# Reviewing a minibinder interface on AAEL006456-PA

An isoleucine in a loop gives this site on AAEL006456-PA, a protein from Aedini mosquitoes, a hydrophobic landmark among largely polar and acidic neighbors. A 94-residue minibinder meets it with several strands and a helix. All structures and binding effects described here are predicted by computation, and none is measured.

Target sequence: MIVNSIDQTNWTEALEQCESHGMQLAVIDSAEKQETIAQMICSSTVFNERWMDVWIGANDIAEEGQFTWQATGENVTYTNWKPGQPNNYGGKEDCVHIQYTANVDFQWNDDQCSKKKYFICEKYCR

Starting binder: MDKEKARAGIEAFIEKIREWAEEVGLEVLRIKVKMSDDGILIAIIFPLDGRRVAPVAWVEVENETPEEIAEMLLSGFSGQLERLRARLEEVRRR

Predicted starting complex, target first:
Amino acid sequence: MIVNSIDQTNWTEALEQCESHGMQLAVIDSAEKQETIAQMICSSTVFNERWMDVWIGANDIAEEGQFTWQATGENVTYTNWKPGQPNNYGGKEDCVHIQYTANVDFQWNDDQCSKKKYFICEKYCR
Amino acid sequence: MDKEKARAGIEAFIEKIREWAEEVGLEVLRIKVKMSDDGILIAIIFPLDGRRVAPVAWVEVENETPEEIAEMLLSGFSGQLERLRARLEEVRRR
């Protein structure tokens, strides 16, 4: 089950909103999952074809340069970074989002966790 | 943000986290603190069930007192810590 947010929040508030409802920020560990998440973002009632930023569940807060999925604690292995990303310049861009613009087709970027973006929750099934 | 007040608030917060962790019997493996001009990002790393879990909170800070900053940080972690306590109790029942 995958749920788009209708509000924009910082990353940690997005995390809390997912977890308080028994869900998690999206884990994208395969190309198939990436496509599913991209299609879900396109179906959002707040989707903006000019600019769409969506938080997902990866960060390197605990250890700089080592991205992990918040929900599982596992290292990120599948990636879909924008060219030249992650850009850890300054050490303050720790949270991962999906970006859609005219020139970016649902690719990943790191950004300051304090930035307000839409987010996507999923229900973790075993 | 006043960096001196932020540091004092963070220290008060960390003391509370260490007390809570001792009360529930969890080890604090690491506390990561990142301050910026407009806020504080904290991650706390705990061991749980053979894995590591890392509650994370961001709080915006302008002119708050150290006491207010500590309370804002505690509030930012409260839901995650409550759920972590519940997970710990379930693991211990196994």

The isoleucine is target I61, and binder L41 and V56 rest against it. Binder W58 lies against target T12 and S114, while binder K34 and R83 reach separate acidic patches. Each variant carries a mutation in the binder and is compared with the reference, the best design so far.

## Strand 1 and helix 2

K32Y replaces a strand 1 lysine that only grazes target I61 and A62. The mutation is expected to reduce affinity sharply. The tyrosine just brushes target I61, and although binder V56 gains contact with target W11, binder R30 loses its hydrogen bond to target A62 and binder K34 its links to target E64 and G91. The ring may unsettle its polar neighbors.

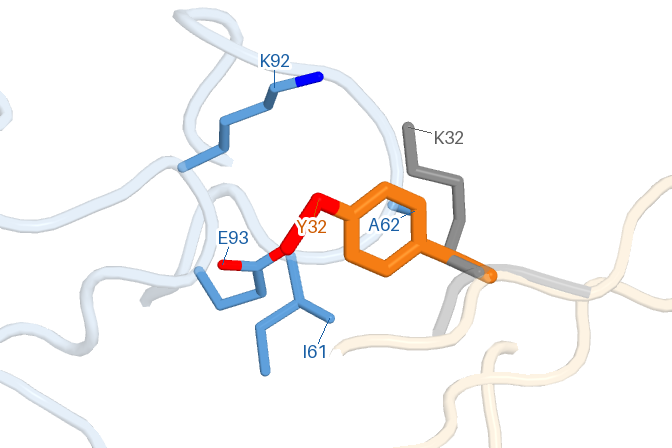
K32Y, with the old side chain in gray, the new one in orange, and target I61, A62, K92 and E93 in blue. These views use one predicted model apiece and draw its polar contacts as dashes; the text counts only contacts that most of the models share.

S75R changes a helix 2 serine that has no lasting contact with the target. Computed binding goes up, and this variant becomes the reference. The arginine finds no steady partner either, so contacts do not explain the gain. Longer-range attraction to the acidic site is one possibility.

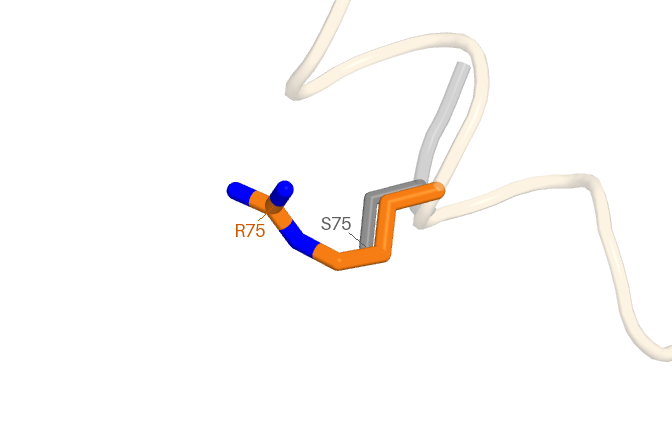
S75R, with no target residue near enough to draw.

On strand 1, K34Y removes a lysine that forms salt bridges with target E64 and D94. By the model, this variant is far less likely to bind. The tyrosine lies against target I61 and K92 and hydrogen bonds to the I61 backbone, while binder R30 loses its bond to target A62. The new contacts apparently cannot replace the charge pairing.

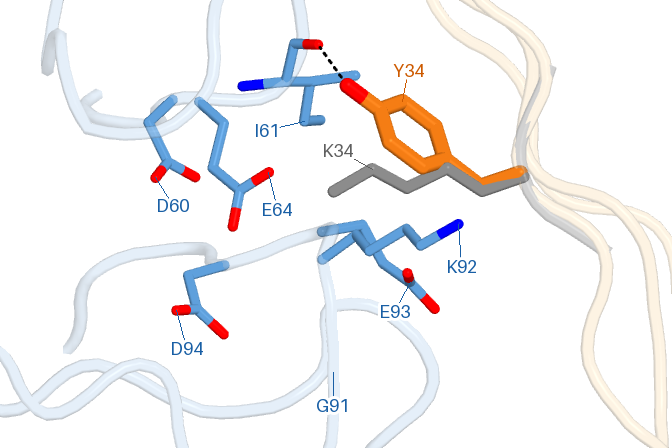
K34Y among target D60, I61, E64, G91, K92, E93 and D94.

R83Q alters the helix 2 arginine that pairs with target E16 and E19 and lies along the latter. The change is predicted to be strongly deleterious. The binder can no longer be placed reliably, plausibly because a shorter, neutral glutamine cannot form salt bridges to the target's acidic helix.

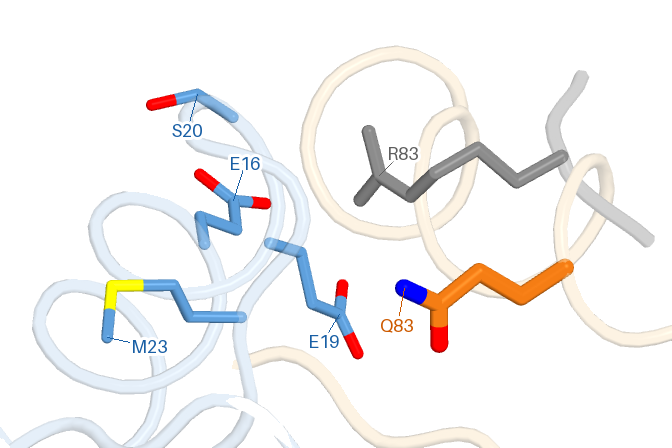
R83Q beside target E16, E19, S20 and M23.

A turn away on the same binder helix, Q80Y replaces a glutamine in faint contact with target L15, E16 and E19. Computed binding falls steeply. No dependable arrangement of the complex emerges, so the cause is uncertain, though a rigid ring may fit poorly between the binder and target helices.

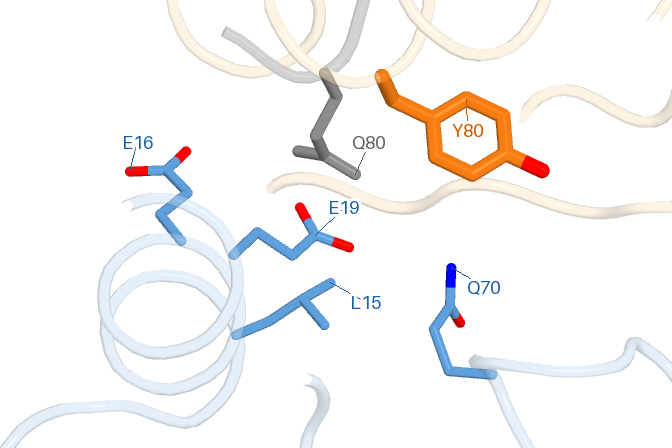
Q80Y with target L15, E16, E19 and Q70.

## The strands facing the target's loops

L41F exchanges the strand 2 leucine resting on target I61 for an aromatic residue. This is expected to reduce affinity. The binder shifts, and the ring only skims target T12, I61 and E93. Binder K32 gains bonds to target I61 and E93, and binder R51 meets target E74, but the bonds from binder R30, K34 and W58 to target A62, D94 and T12, respectively, disappear. Leucine's shape probably seats the sheet better.

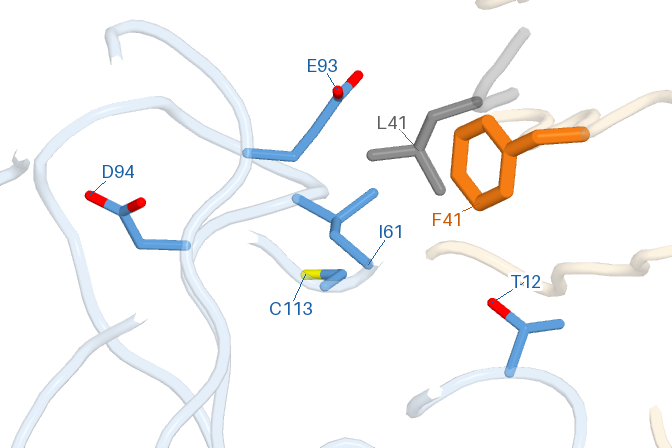
L41F near target T12, I61, E93, D94 and C113.

K34H puts histidine in place of the lysine paired with target E64 and D94. Predicted affinity drops substantially. The histidine makes only glancing contact with target I61 and E93. Being short and mostly uncharged, it supports the same inference as tyrosine: this patch favors a positive charge with long reach.

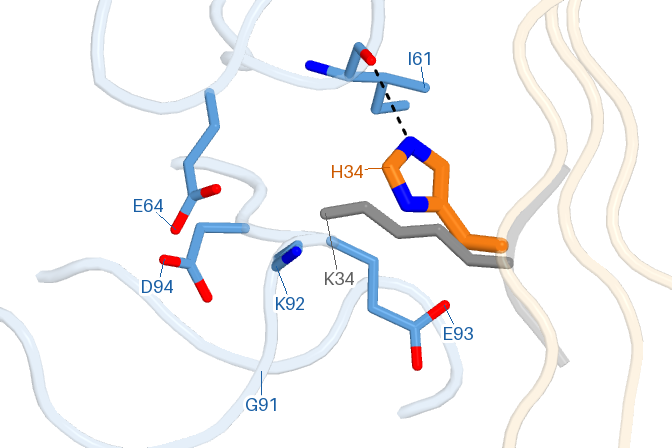
K34H with target I61, E64, G91, K92, E93 and D94.

Also on strand 1, R30M replaces an arginine that hydrogen bonds to the backbone of target A62. The mutation is predicted to be roughly neutral, and the reference keeps R30. Methionine gives up the bond and only brushes that alanine, suggesting that the bond itself contributes little.

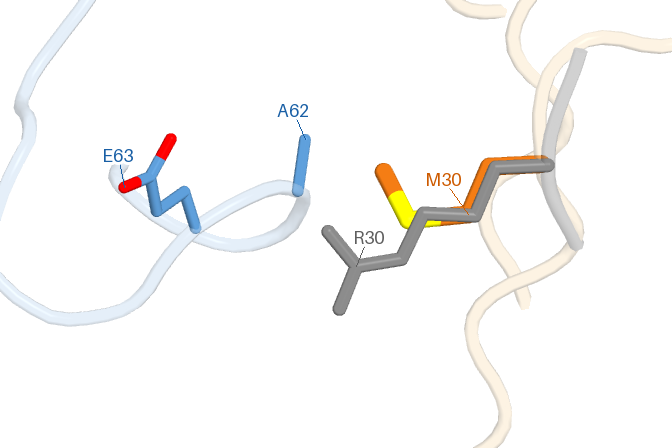
R30M next to target A62 and E63.

## Around the target's helix and Q70

P55K changes a binder loop proline that lightly touches target Q70. The model makes this variant much less likely to bind. Lysine touches the same glutamine just as lightly, so contacts offer no explanation. Proline restricts the backbone and may hold the loop in a useful shape ahead of strand 4.

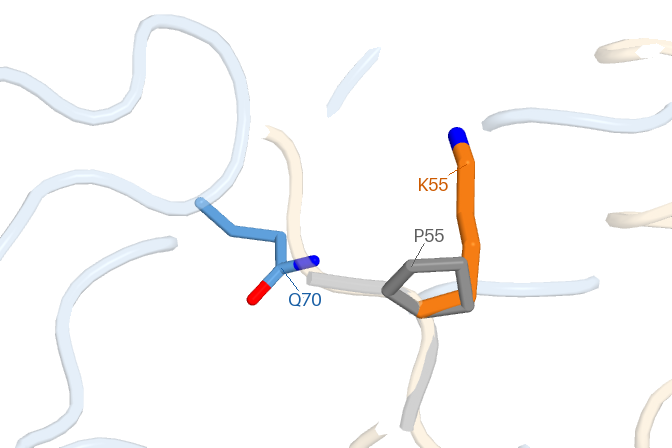
P55K beside target Q70.

V56L lengthens the strand 4 valine that sits against target T12 and I61. Computed binding goes down by a wide margin. Leucine keeps those contacts and adds target W11, so the loss is not one of missing partners. A compact, beta-branched valine may suit both the strand and the available space better.

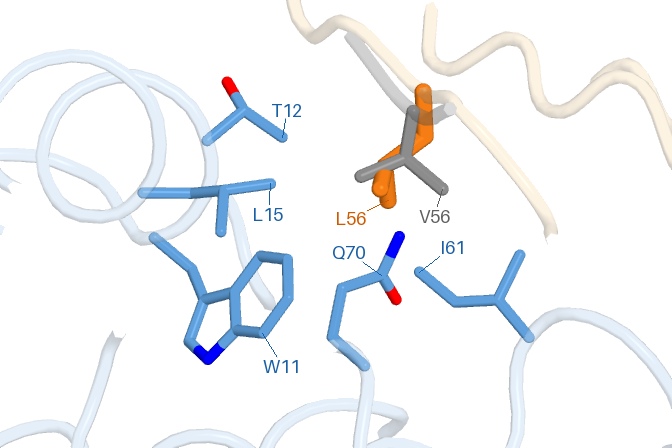
V56L among target W11, T12, L15, I61 and Q70.

Q80R brings a positive charge to the helix 2 position where glutamine skirts target L15, E16 and E19. It is predicted to be highly deleterious. Yet the arginine forms a salt bridge with target E16, lies against it and hydrogen bonds to the target T12 backbone, while binder K34 gains packing against target D94. These contacts do not account for the result. As with tyrosine, extra bulk may be costly here.

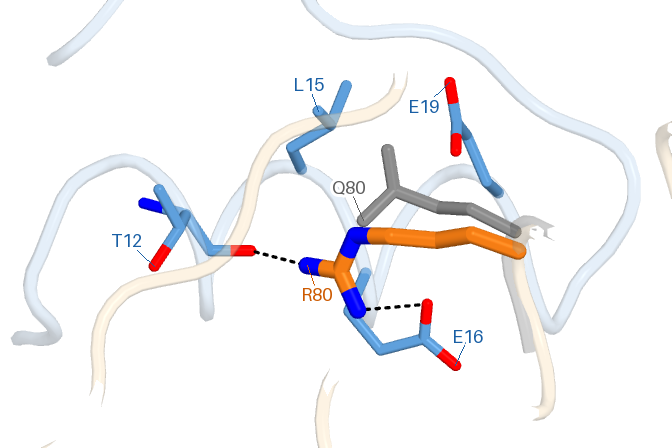
Q80R facing target T12, L15, E16 and E19.

## Across the binder's sheet

On strand 2, I45R replaces an isoleucine lying against target A62. A large reduction in affinity is expected. The arginine makes no persistent target contact, and binder V56 loses touch with target I61. A long, charged side chain is probably a poor match for this small nonpolar surface.

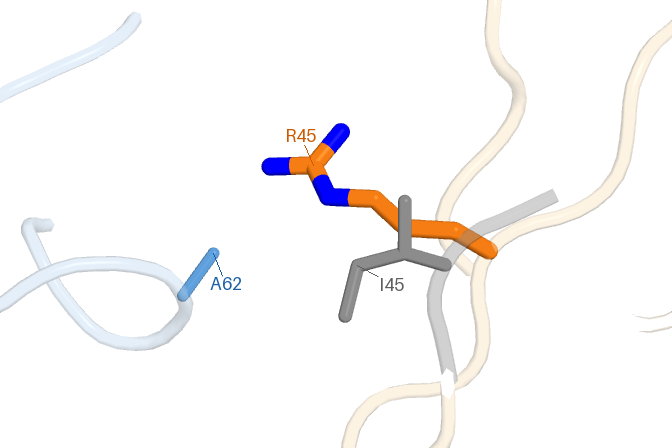
I45R near target A62.

R52N shortens a strand 3 arginine that scarcely reaches target G73. Computed binding is essentially unchanged, and the mutation is not carried forward. Asparagine has no stable contact with the target, consistent with a peripheral position whose charge matters little.

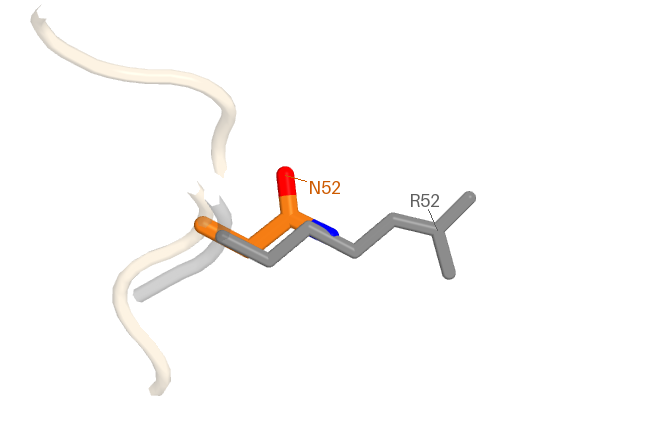
R52N, with no target residue within drawing distance.

V56W places the largest aromatic side chain where valine meets target T12 and I61. Binding becomes far less likely, by the model, which finds no convincing placement for the binder. Taken with V56L, this suggests that the position has little room for anything larger than valine.

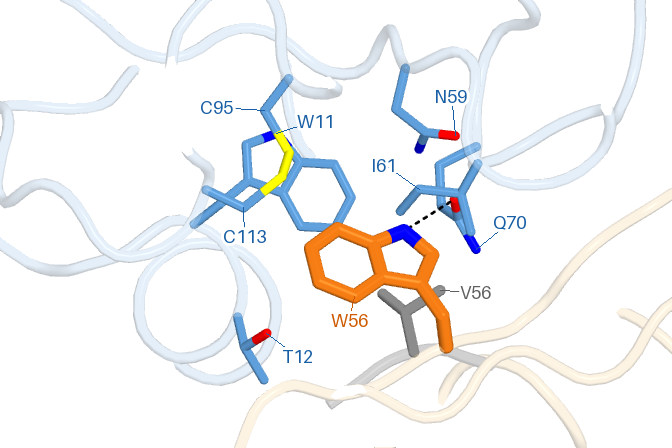
V56W with target W11, T12, N59, I61, Q70, C95 and C113.

L41N swaps the leucine on target I61 for a polar residue of similar shape. The predicted effect is severely deleterious. Asparagine hydrogen bonds to target T12 and the binder moves, bringing its K32 and A54 to target I61 and its R52 to target A62. Binder R30, K34 and V56 lose their links to target A62, D94 and I61, respectively. Both mutations at this position displace the binder, suggesting that leucine helps set its alignment.

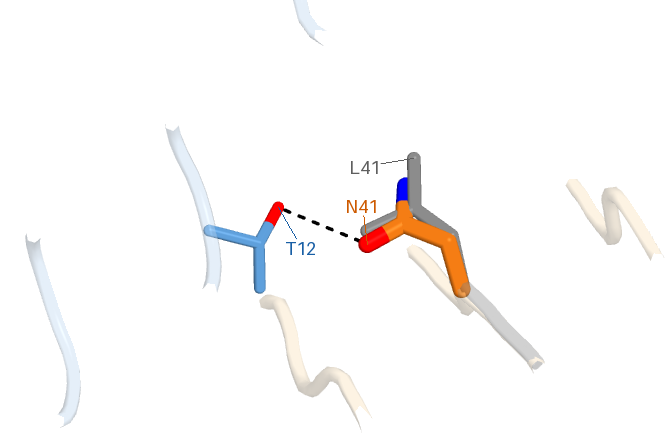
L41N and target T12, with the old binder superimposed on the new pose.

## The binder's loop and strand 2

A43W enlarges a strand 2 alanine that only just reaches target I61. Computed binding drops heavily. The complex has no trustworthy predicted arrangement from which to read contacts. The likely problem is that an indole ring exceeds the space between the binder's sheet and the target's loop.

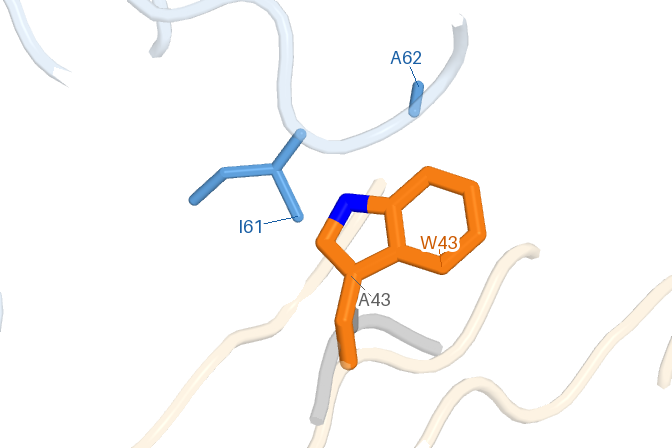
A43W opposite target I61 and A62.

A54S adds a hydroxyl to a binder loop residue whose backbone hydrogen bonds to target Q70. The mutation is predicted to be beneficial and joins S75R in the reference. The backbone bond persists and no new contact appears, leaving the gain unexplained. Serine may suit the loop's shape or polar surroundings better.

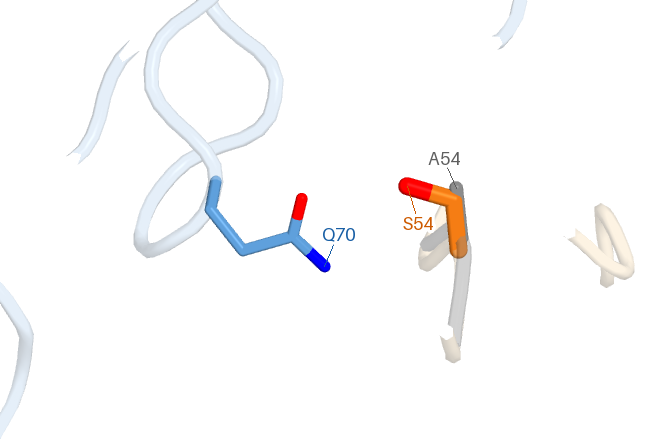
A54S beside target Q70.

A43L puts a branched aliphatic side chain in place of the alanine that grazes target I61. It is expected to enhance affinity and is carried forward. Leucine settles against target I61 and A62, while binder V56 and I45 give up their respective contacts with those residues. It seems to fill a gap that alanine leaves open and that cannot hold tryptophan.

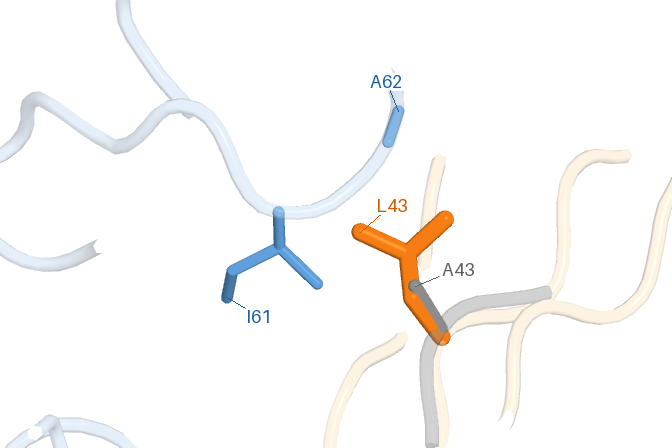
A43L opposite target I61 and A62.

With L43 and S54 now in the binder, L41F again replaces the leucine resting on target I61. This variant is much less likely to bind, by the model, and the reference stands. Here the ring makes close contact with target T12, I61 and C113, and binder K32 gains a hydrogen bond to the target I61 backbone. The added contacts do not explain the loss, but the results in both backgrounds suggest that phenylalanine has the less suitable shape.

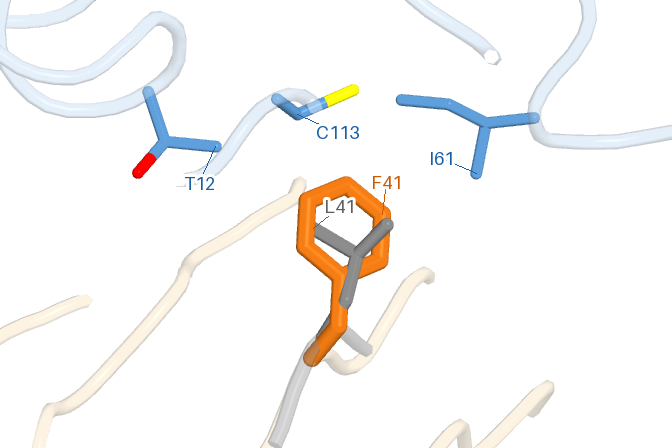
L41F among target T12, I61 and C113.

## The interface as a whole

The best design is S75R+A54S+A43L. Its interface is predicted with confidence, and its computed binding is far better than that of the starting binder.

Final binder: MDKEKARAGIEAFIEKIREWAEEVGLEVLRIKVKMSDDGILILIIFPLDGRRVSPVAWVEVENETPEEIAEMLLRGFSGQLERLRARLEEVRRR

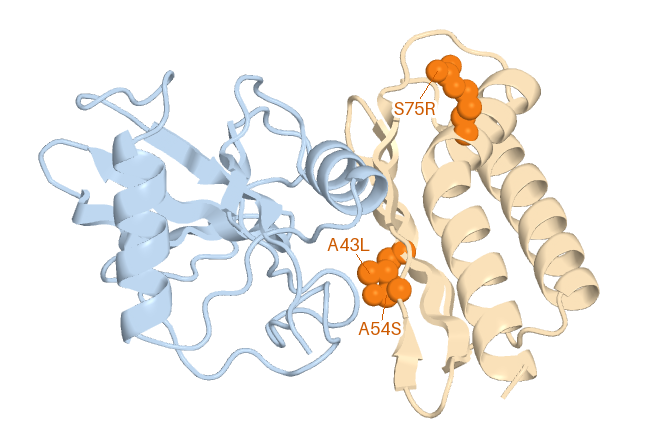
The final complex, with the target in pale blue, the binder in pale orange, and the side chains changed by S75R+A54S+A43L as orange spheres.

The predictions favor a closely fitted aliphatic center: leucine at binder position 41 against target I61, leucine at 43 against target I61 and A62, and a compact valine at 56 against target T12. Binder W58 covers target N10, T12 and S114 and makes a backbone hydrogen bond to that threonine, although no variant tests it.

Around this center, they favor long, positive side chains at specific places, with binder K34 reaching target D94 and the G91 backbone, and binder R83 pairing with target E16 and E19. The binder loop beside target Q70 does best with serine at 54 and proline at 55. Arginine is favored at binder position 75 without a steady contact, while positions 30 and 52 each tolerate the uncharged replacement tried.

On the binder, the predictions argue against aromatic replacements at 32, 34, 41, 43, 56 and 80, polar or charged ones at 41 and 45, extra bulk at 56 or 80, and loss of charge at 34 or 83. Additional contacts alone are a poor guide, since several variants gain them while computed binding falls. The modelled preference is for moderate hydrophobic side chains around target I61, with salt bridges preserved on either side.